Substitutions in a nanobody against a MoaD family protein

The target is a MoaD family protein from Eubacteriales.

Target sequence: MAIYVKFMSYLSNITGTSEYHIKNPCKTMEDVMEHLMDQFPDLREELFDEFGDIGYIYQIILNGRRILWPGEKEISVLPGDEILFLAFLGGG

Starting nanobody, numbered sequentially along the chain: EVQLVESGGGQVETGGSLRLSCQASGSTSSINAYAWFRQRPGKEREFVATIFVGDGSTTYGSSVKGRFTISRDNAKSTVYLQMNSLKPEDTAVYYCYADGIFGPSWGQGTQVTVSS

Modelled complex:
Amino acid sequence: MAIYVKFMSYLSNITGTSEYHIKNPCKTMEDVMEHLMDQFPDLREELFDEFGDIGYIYQIILNGRRILWPGEKEISVLPGDEILFLAFLGGG
Amino acid sequence: EVQLVESGGGQVETGGSLRLSCQASGSTSSINAYAWFRQRPGKEREFVATIFVGDGSTTYGSSVKGRFTISRDNAKSTVYLQMNSLKPEDTAVYYCYADGIFGPSWGQGTQVTVSS
């Protein structure tokens, strides 16, 4: 079973897809993020500032619960988990 | 630009049901996904449900899965949140959210109050 990742807003333009399935073993959100940065090299510049903190307009939703990055990077993940990347504040 | 107007909020007893509506207007063909968020008293705004326009796939917050259903009427640019088996902890302002090529848009919110 895979970890299911969905991208909203500008992120799907960078990844070229709104949906991606991670088949590699991942134990934590840090593992997931490393995989995604390897798979989608341009994603890092979009999501993170120069200090590694997530940009203020983005949220990470794990199984329907917002998680903090990098503060909760050690949160465990399991096959079948759903992760949503979304923009919280609008352009304009 | 996209504008979102929520409706259907109100007061309901524990165990009851409500259906929220969100009417989108403006550049609605640019929308890739719709979602509902809520803000409970004293809490941060939290994810409730999303529906993707392309394939119709849905994702739900863990506290509402099995009780809430997000759906969409393509022809009317309207998104619904059917809320069943309501609990006092579902009391919140519910916000409609739309995401597209111009970034996200938010509605002004509609109050849902669940009494015991």

All structures and binding outcomes here come from computational prediction, not from measurement.

Q: Suppose S57Q in CDR2 and D99N in CDR3 are both present. Is the nanobody predicted to become a poorer binder?

A: Yes, a poorer one. In the starting design, Ser57 hydrogen-bonds to the target's Lys6, while Asp99 rests against the target's Met8 and Ser9 and hydrogen-bonds to both the backbone and the side chain of Ser9. The variant cannot be placed reliably on the target, and this step cannot divide the blame. The starting design remains the incumbent, the best so far.

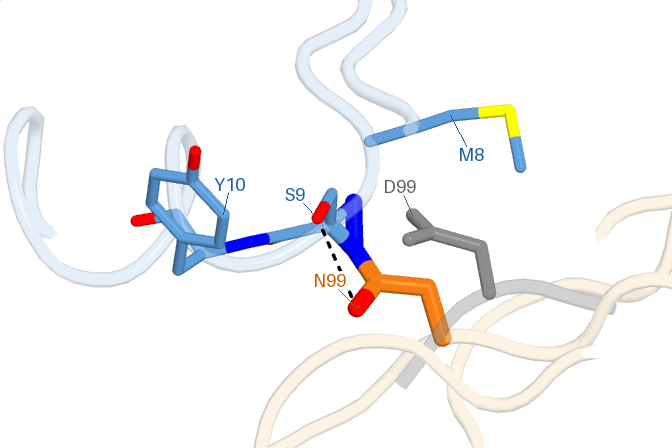
D99N beside target Met8, Ser9 and Tyr10, with the old side chain gray, the new one orange and target residues blue. These views use one predicted model apiece and draw its polar contacts as dashes; only those that persist from model to model count as bonds in the text.

Q: Is the S57E variant a predicted improvement over the incumbent?

A: No, it is a setback. Glutamate might seem a natural partner for the target's Lys6, but the serine's hydrogen bond gives way to an uncertain binding arrangement. The longer side chain may fit badly, or its charge may be unwelcome where the binder's Asp55 already lies near the target's Glu19.

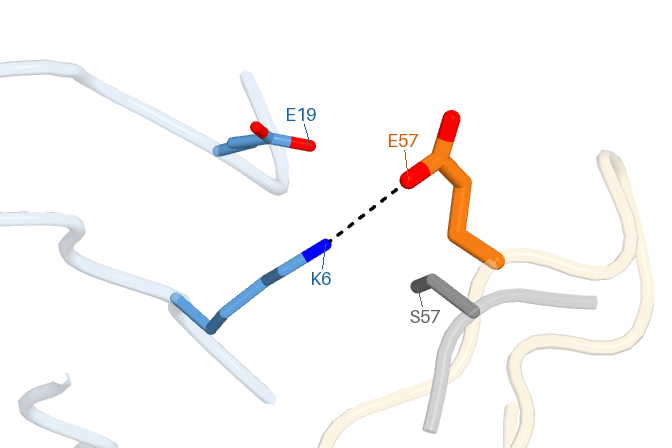
S57E with target Lys6 and Glu19.

Q: Does D99N alone gain or lose predicted affinity compared with the incumbent?

A: It loses affinity in the prediction, and no dependable complex emerges. Asparagine is nearly the same shape as aspartate, but it is neutral and replaces an acceptor oxygen with a donor group. This suggests that the hydrogen bonds to the target's Ser9 are best served by a carboxylate.

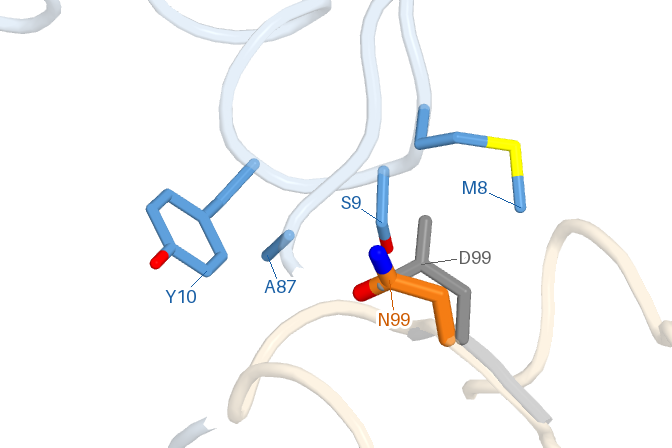
D99N with target Met8, Ser9, Tyr10 and Ala87.

Q: Does D99W hurt the nanobody's modelled binding?

A: Yes, it hurts. The placement is again too uncertain for new contacts to be read. A bulky indole cannot accept hydrogen bonds as aspartate does, and it probably fits poorly beside the target's Met8 and Ser9. The binder keeps Asp99.

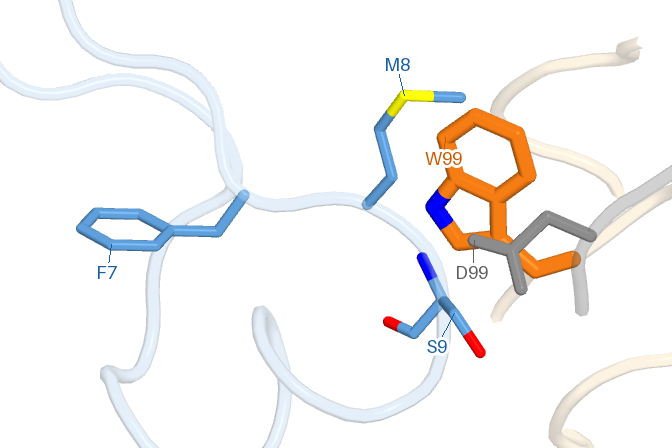
D99W with target Phe7, Met8 and Ser9.

Q: Is predicted binding diminished by G100L in CDR3?

A: No, it is greatly enhanced, and this variant becomes the incumbent. Gly100 only grazes the target's Ser9, whereas Leu100 hydrogen-bonds to it through its backbone. The binder's Ile101 also settles against target Asn13, and its Phe102 gains a backbone-to-backbone hydrogen bond with target Gly91. None of these gains involves the leucine side chain, so it may work by shaping the loop.

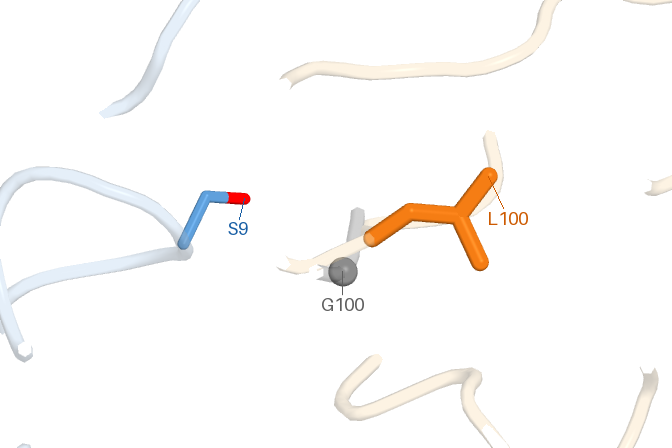
G100L with target Ser9.

Q: Suppose F52G is introduced in CDR2. Should we expect a poorer binder?

A: Yes, a much poorer one is predicted. The Phe52 ring lies against the target's Lys6, Met8 and Leu84, while glycine keeps no lasting contact. Removing the ring probably leaves this largely nonpolar patch uncovered.

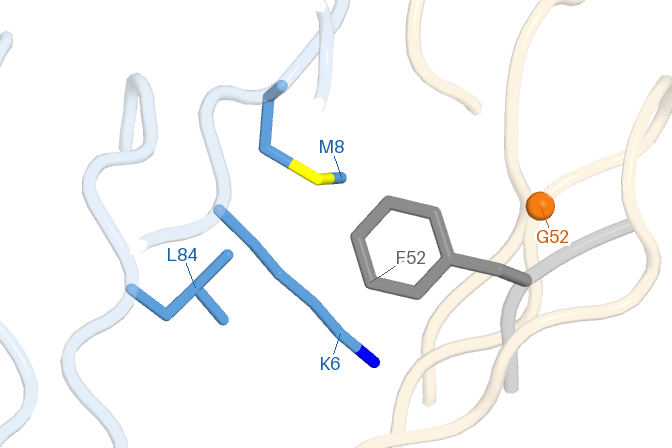
F52G with target Lys6, Met8 and Leu84.

Q: Does the L100H variant improve on the incumbent's computed binding?

A: No, it falls behind. The backbone hydrogen bond from Leu100 to the target's Ser9 fades to a light touch with histidine. Simply having a side chain here is apparently insufficient, and leucine may support the loop's shape better than a polar ring does.

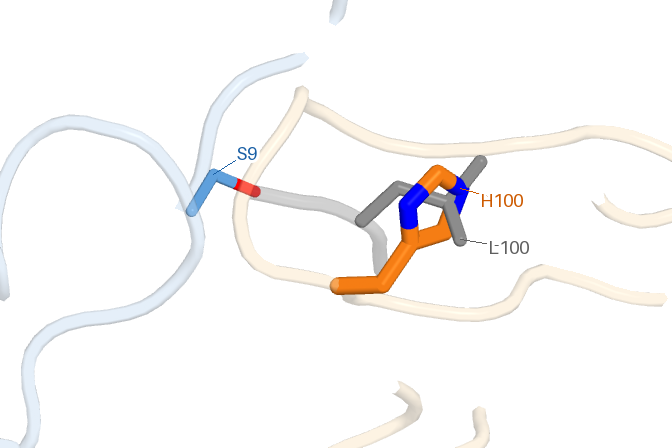
L100H with target Ser9.

Q: With T59M in CDR2 and I101K in CDR3, does the nanobody gain or lose predicted affinity?

A: It gains, and both substitutions are carried forward. Thr59 hydrogen-bonds to the target's Glu82, whereas Met59 stretches across target Lys6, Glu82 and Leu84. Meanwhile, the packing of Ile101 on target Asn13 gives way to faint contacts between Lys101 and target Ser9, Tyr10 and Asn13. Methionine's broader packing is a plausible source of the gain, but this step isolates neither substitution.

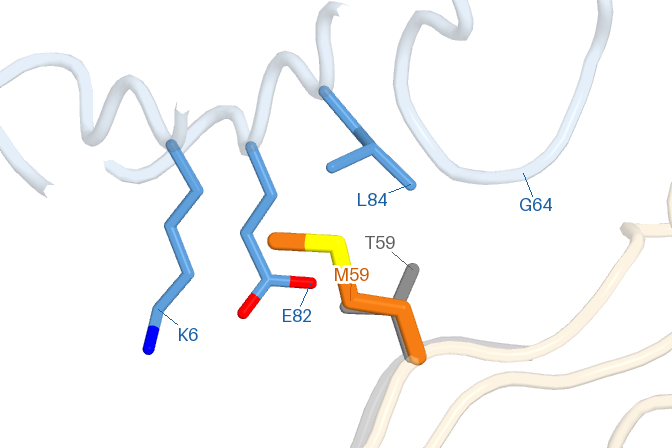
T59M with target Lys6, Gly64, Glu82 and Leu84.

Q: Does Y97W in CDR3 hurt predicted binding?

A: Yes, it does. Tyr97 hydrogen-bonds to the backbone of the target's Ala87. Tryptophan gives up that bond and leans on target Met8, and the binder's Met59 loses its packing against target Lys6. The larger ring seems unable to compensate for a well-placed hydroxyl.

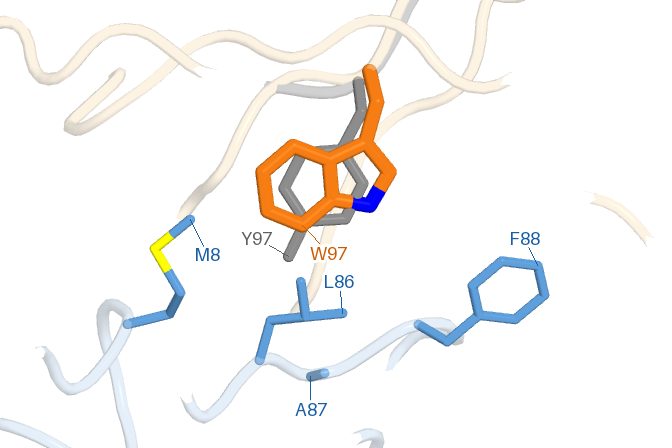
Y97W with target Met8, Leu86, Ala87 and Phe88.

Q: Is computed binding diminished in the variant carrying M59Q and D99H?

A: Yes, severely. The incumbent uses Met59 to cover target Lys6, Glu82 and Leu84, and Asp99 to hold target Met8 and Ser9, but the variant has no trustworthy docked structure. The earlier losses at position 99 make histidine a suspect, although glutamine may also contribute.

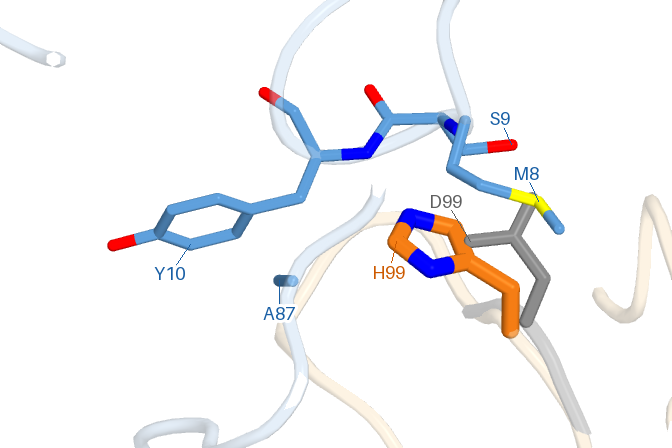
D99H, laid onto the earlier design's pose, with target Met8, Ser9, Tyr10 and Ala87.

Q: Suppose CDR3 carries G103R. Does the nanobody become a poorer binder in the prediction?

A: Yes, a poorer one. Gly103 skims the target's Tyr10 and Gly90, and arginine finds no stable partner on the target. These sparse contacts do not explain the loss, though the loop may need glycine's small size or backbone freedom.

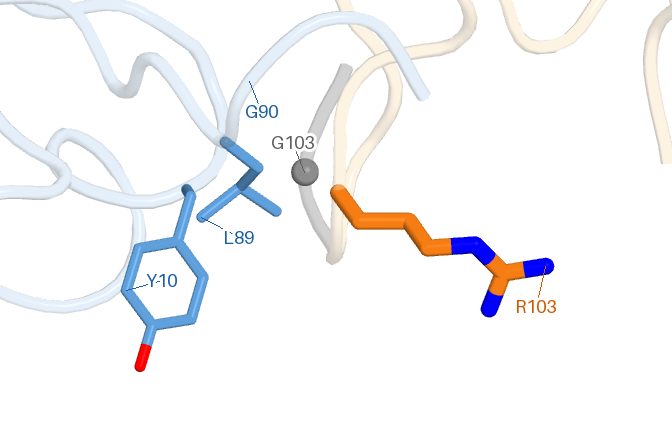
G103R with target Tyr10, Leu89 and Gly90.

Q: Is F102V, also in CDR3, an improvement in predicted binding?

A: No, it is on par, and the incumbent stays. Phe102 by now only brushes the target's Tyr10, Gly90 and Gly91, and valine is similarly loose against target Tyr10, Gly91 and Gly92. This aromatic ring appears to contribute little, unlike that of the binder's Phe52.

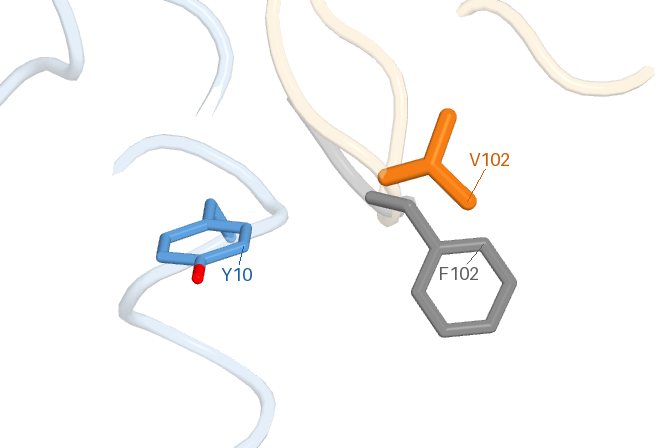
F102V with target Tyr10.

Q: Does the K101L variant gain or lose affinity relative to the incumbent?

A: Neither; predicted affinity is conserved, and Lys101 stays. The lysine lightly touches the target's Ser9, Tyr10 and Asn13, while leucine makes a backbone-to-backbone hydrogen bond with that tyrosine. An extra hydrogen bond in a model need not make a better design.

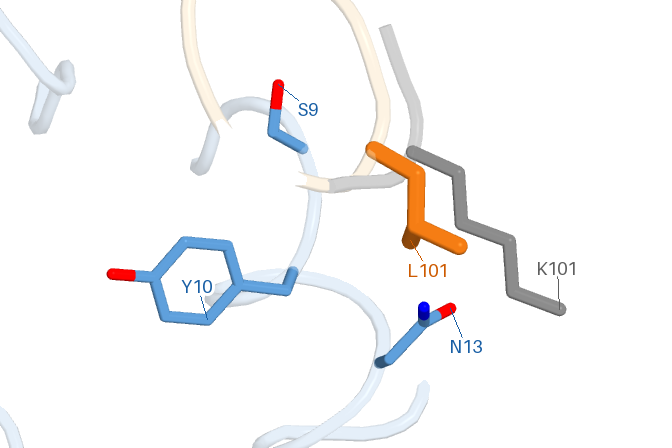
K101L with target Ser9, Tyr10 and Asn13.

Q: Is A33V in CDR1 expected to hurt binding?

A: Yes, modelled binding suffers badly. Ala33 sits against the target's Met8, but valine holds no consistent contact, and the binder's Pro104 also loses its packing on target Ala87. The branched side chain may be too large for this spot, disturbing the fit beyond its own position.

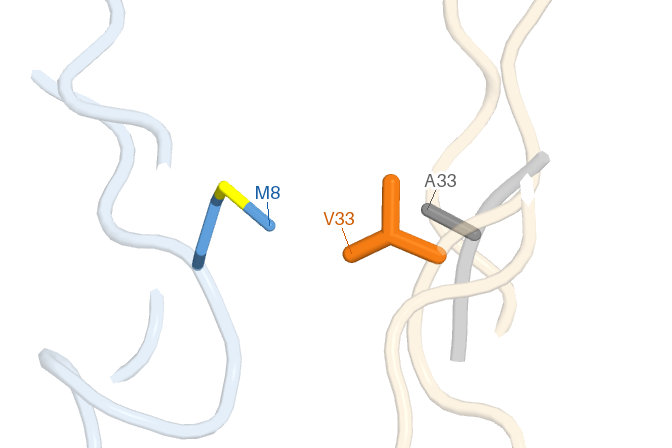
A33V with target Met8.

Q: Is predicted binding diminished by P104I in CDR3?

A: No, it is enhanced, and the variant becomes the incumbent. Pro104 contacts the target's Ala87 and Leu89; isoleucine keeps both and adds target Phe88. Elsewhere, the binder's Tyr97 gains packing on target Met8 as its Ala33 loses it. Fuller coverage of the hydrophobic stretch near the target's C-terminus is the likely benefit.

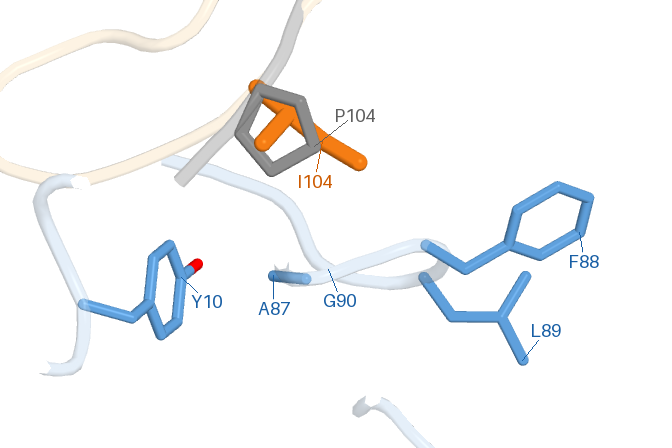
P104I with target Tyr10, Ala87, Phe88, Leu89 and Gly90.

Q: Suppose F52Y and Y97W are made together. Is a poorer binder predicted?

A: Yes, a far poorer one. Tyr52 retains phenylalanine's contacts with target Lys6 and Met8 but loses Leu84. Trp97 stays against target Met8 without the hydrogen bond to target Ala87, and the binder's Met59 again parts from target Lys6. Y97W was already harmful alone. The added hydroxyl at position 52 may deepen the loss, but it is not tested separately, and the incumbent has changed in between.

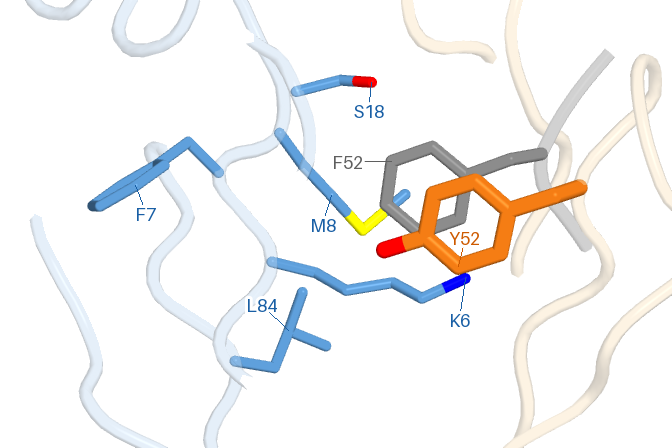
F52Y with target Lys6, Phe7, Met8, Ser18 and Leu84.

Q: Is the D99E variant an improvement over the incumbent in computed binding?

A: No, it is a large step backward. Glutamate keeps the charge, the packing on target Met8 and Ser9, and the bond to the Ser9 backbone, but misses that serine's side chain. The binder's Asn32 also loses its hydrogen bond to Ser9, and its Phe52 comes away from target Leu84. Together with D99N, this suggests that the position needs both aspartate's charge and its short reach.

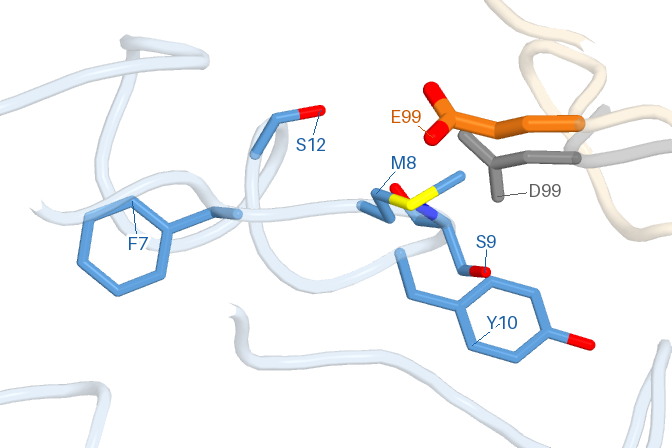
D99E with target Phe7, Met8, Ser9, Tyr10 and Ser12.

Q: Does a variant with Y97E and L100G gain or lose affinity against the incumbent?

A: It loses a great deal of predicted affinity. Tyrosine's packing on target Met8 and its bond to target Ala87 dwindle to glancing contacts with Glu97. Gly100 keeps the backbone hydrogen bond to target Ser9, so that bond does not strictly require leucine. However, the binder's Asn32 and Asp99 lose their bonds to the Ser9 side chain, and its Lys101 loses a backbone bond to target Asn13. A missing ring and a looser loop could both contribute, and their effects cannot be separated here.

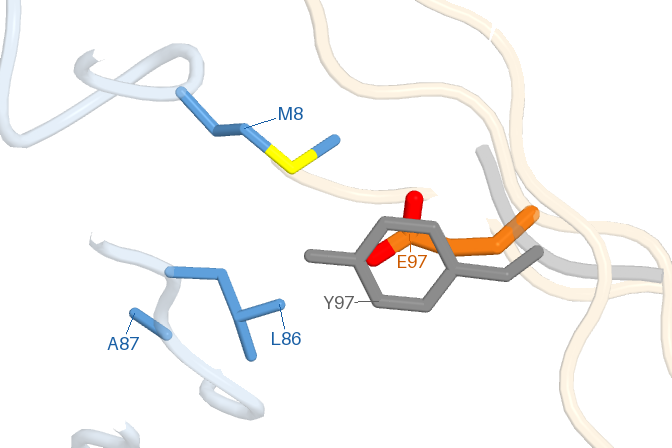
Y97E with target Met8, Leu86 and Ala87.

The best design overall carries T59M, G100L, I101K and P104I. It is predicted to bind far better than the starting nanobody, and its interface is modelled with confidence.

Final sequence: EVQLVESGGGQVETGGSLRLSCQASGSTSSINAYAWFRQRPGKEREFVATIFVGDGSTMYGSSVKGRFTISRDNAKSTVYLQMNSLKPEDTAVYYCYADLKFGISWGQGTQVTVSS

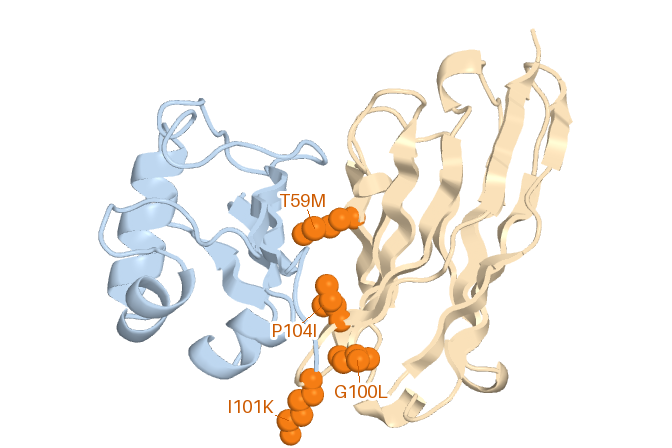
The whole final complex, with the target pale blue, the binder pale orange and the side chains that differ from the start as orange spheres.

The predictions favor a binder that combines precise hydrogen bonds around the target's Ser9 with broad nonpolar packing. On the binder, this means aspartate at 99, leucine at 100, and tyrosine at 97 to reach the backbone of target Ala87. Phenylalanine at 52 covers target Lys6, Met8 and Leu84, with serine at 57 bonding to the lysine. Methionine at 59 adds packing there, although its benefit is seen only together with I101K. Isoleucine at 104 suits the target's Ala87 to Leu89 stretch.

The binder's framework supplies further contacts that no step tests: Phe37, Arg45 and Trp106 gather around target Phe88, Phe47 covers target Ile61 and Leu84, and Glu44 forms a salt bridge with target Arg66.

Binder positions 101 and 102 tolerate the substitutions tried. The predictions disfavor replacing Asp99 even with a close relative, removing the ring at 52, exchanging Tyr97 for tryptophan, or placing histidine at 100. They also favor keeping Ala33, Ser57 and Gly103 small, since every larger replacement tried there comes with weaker predicted binding.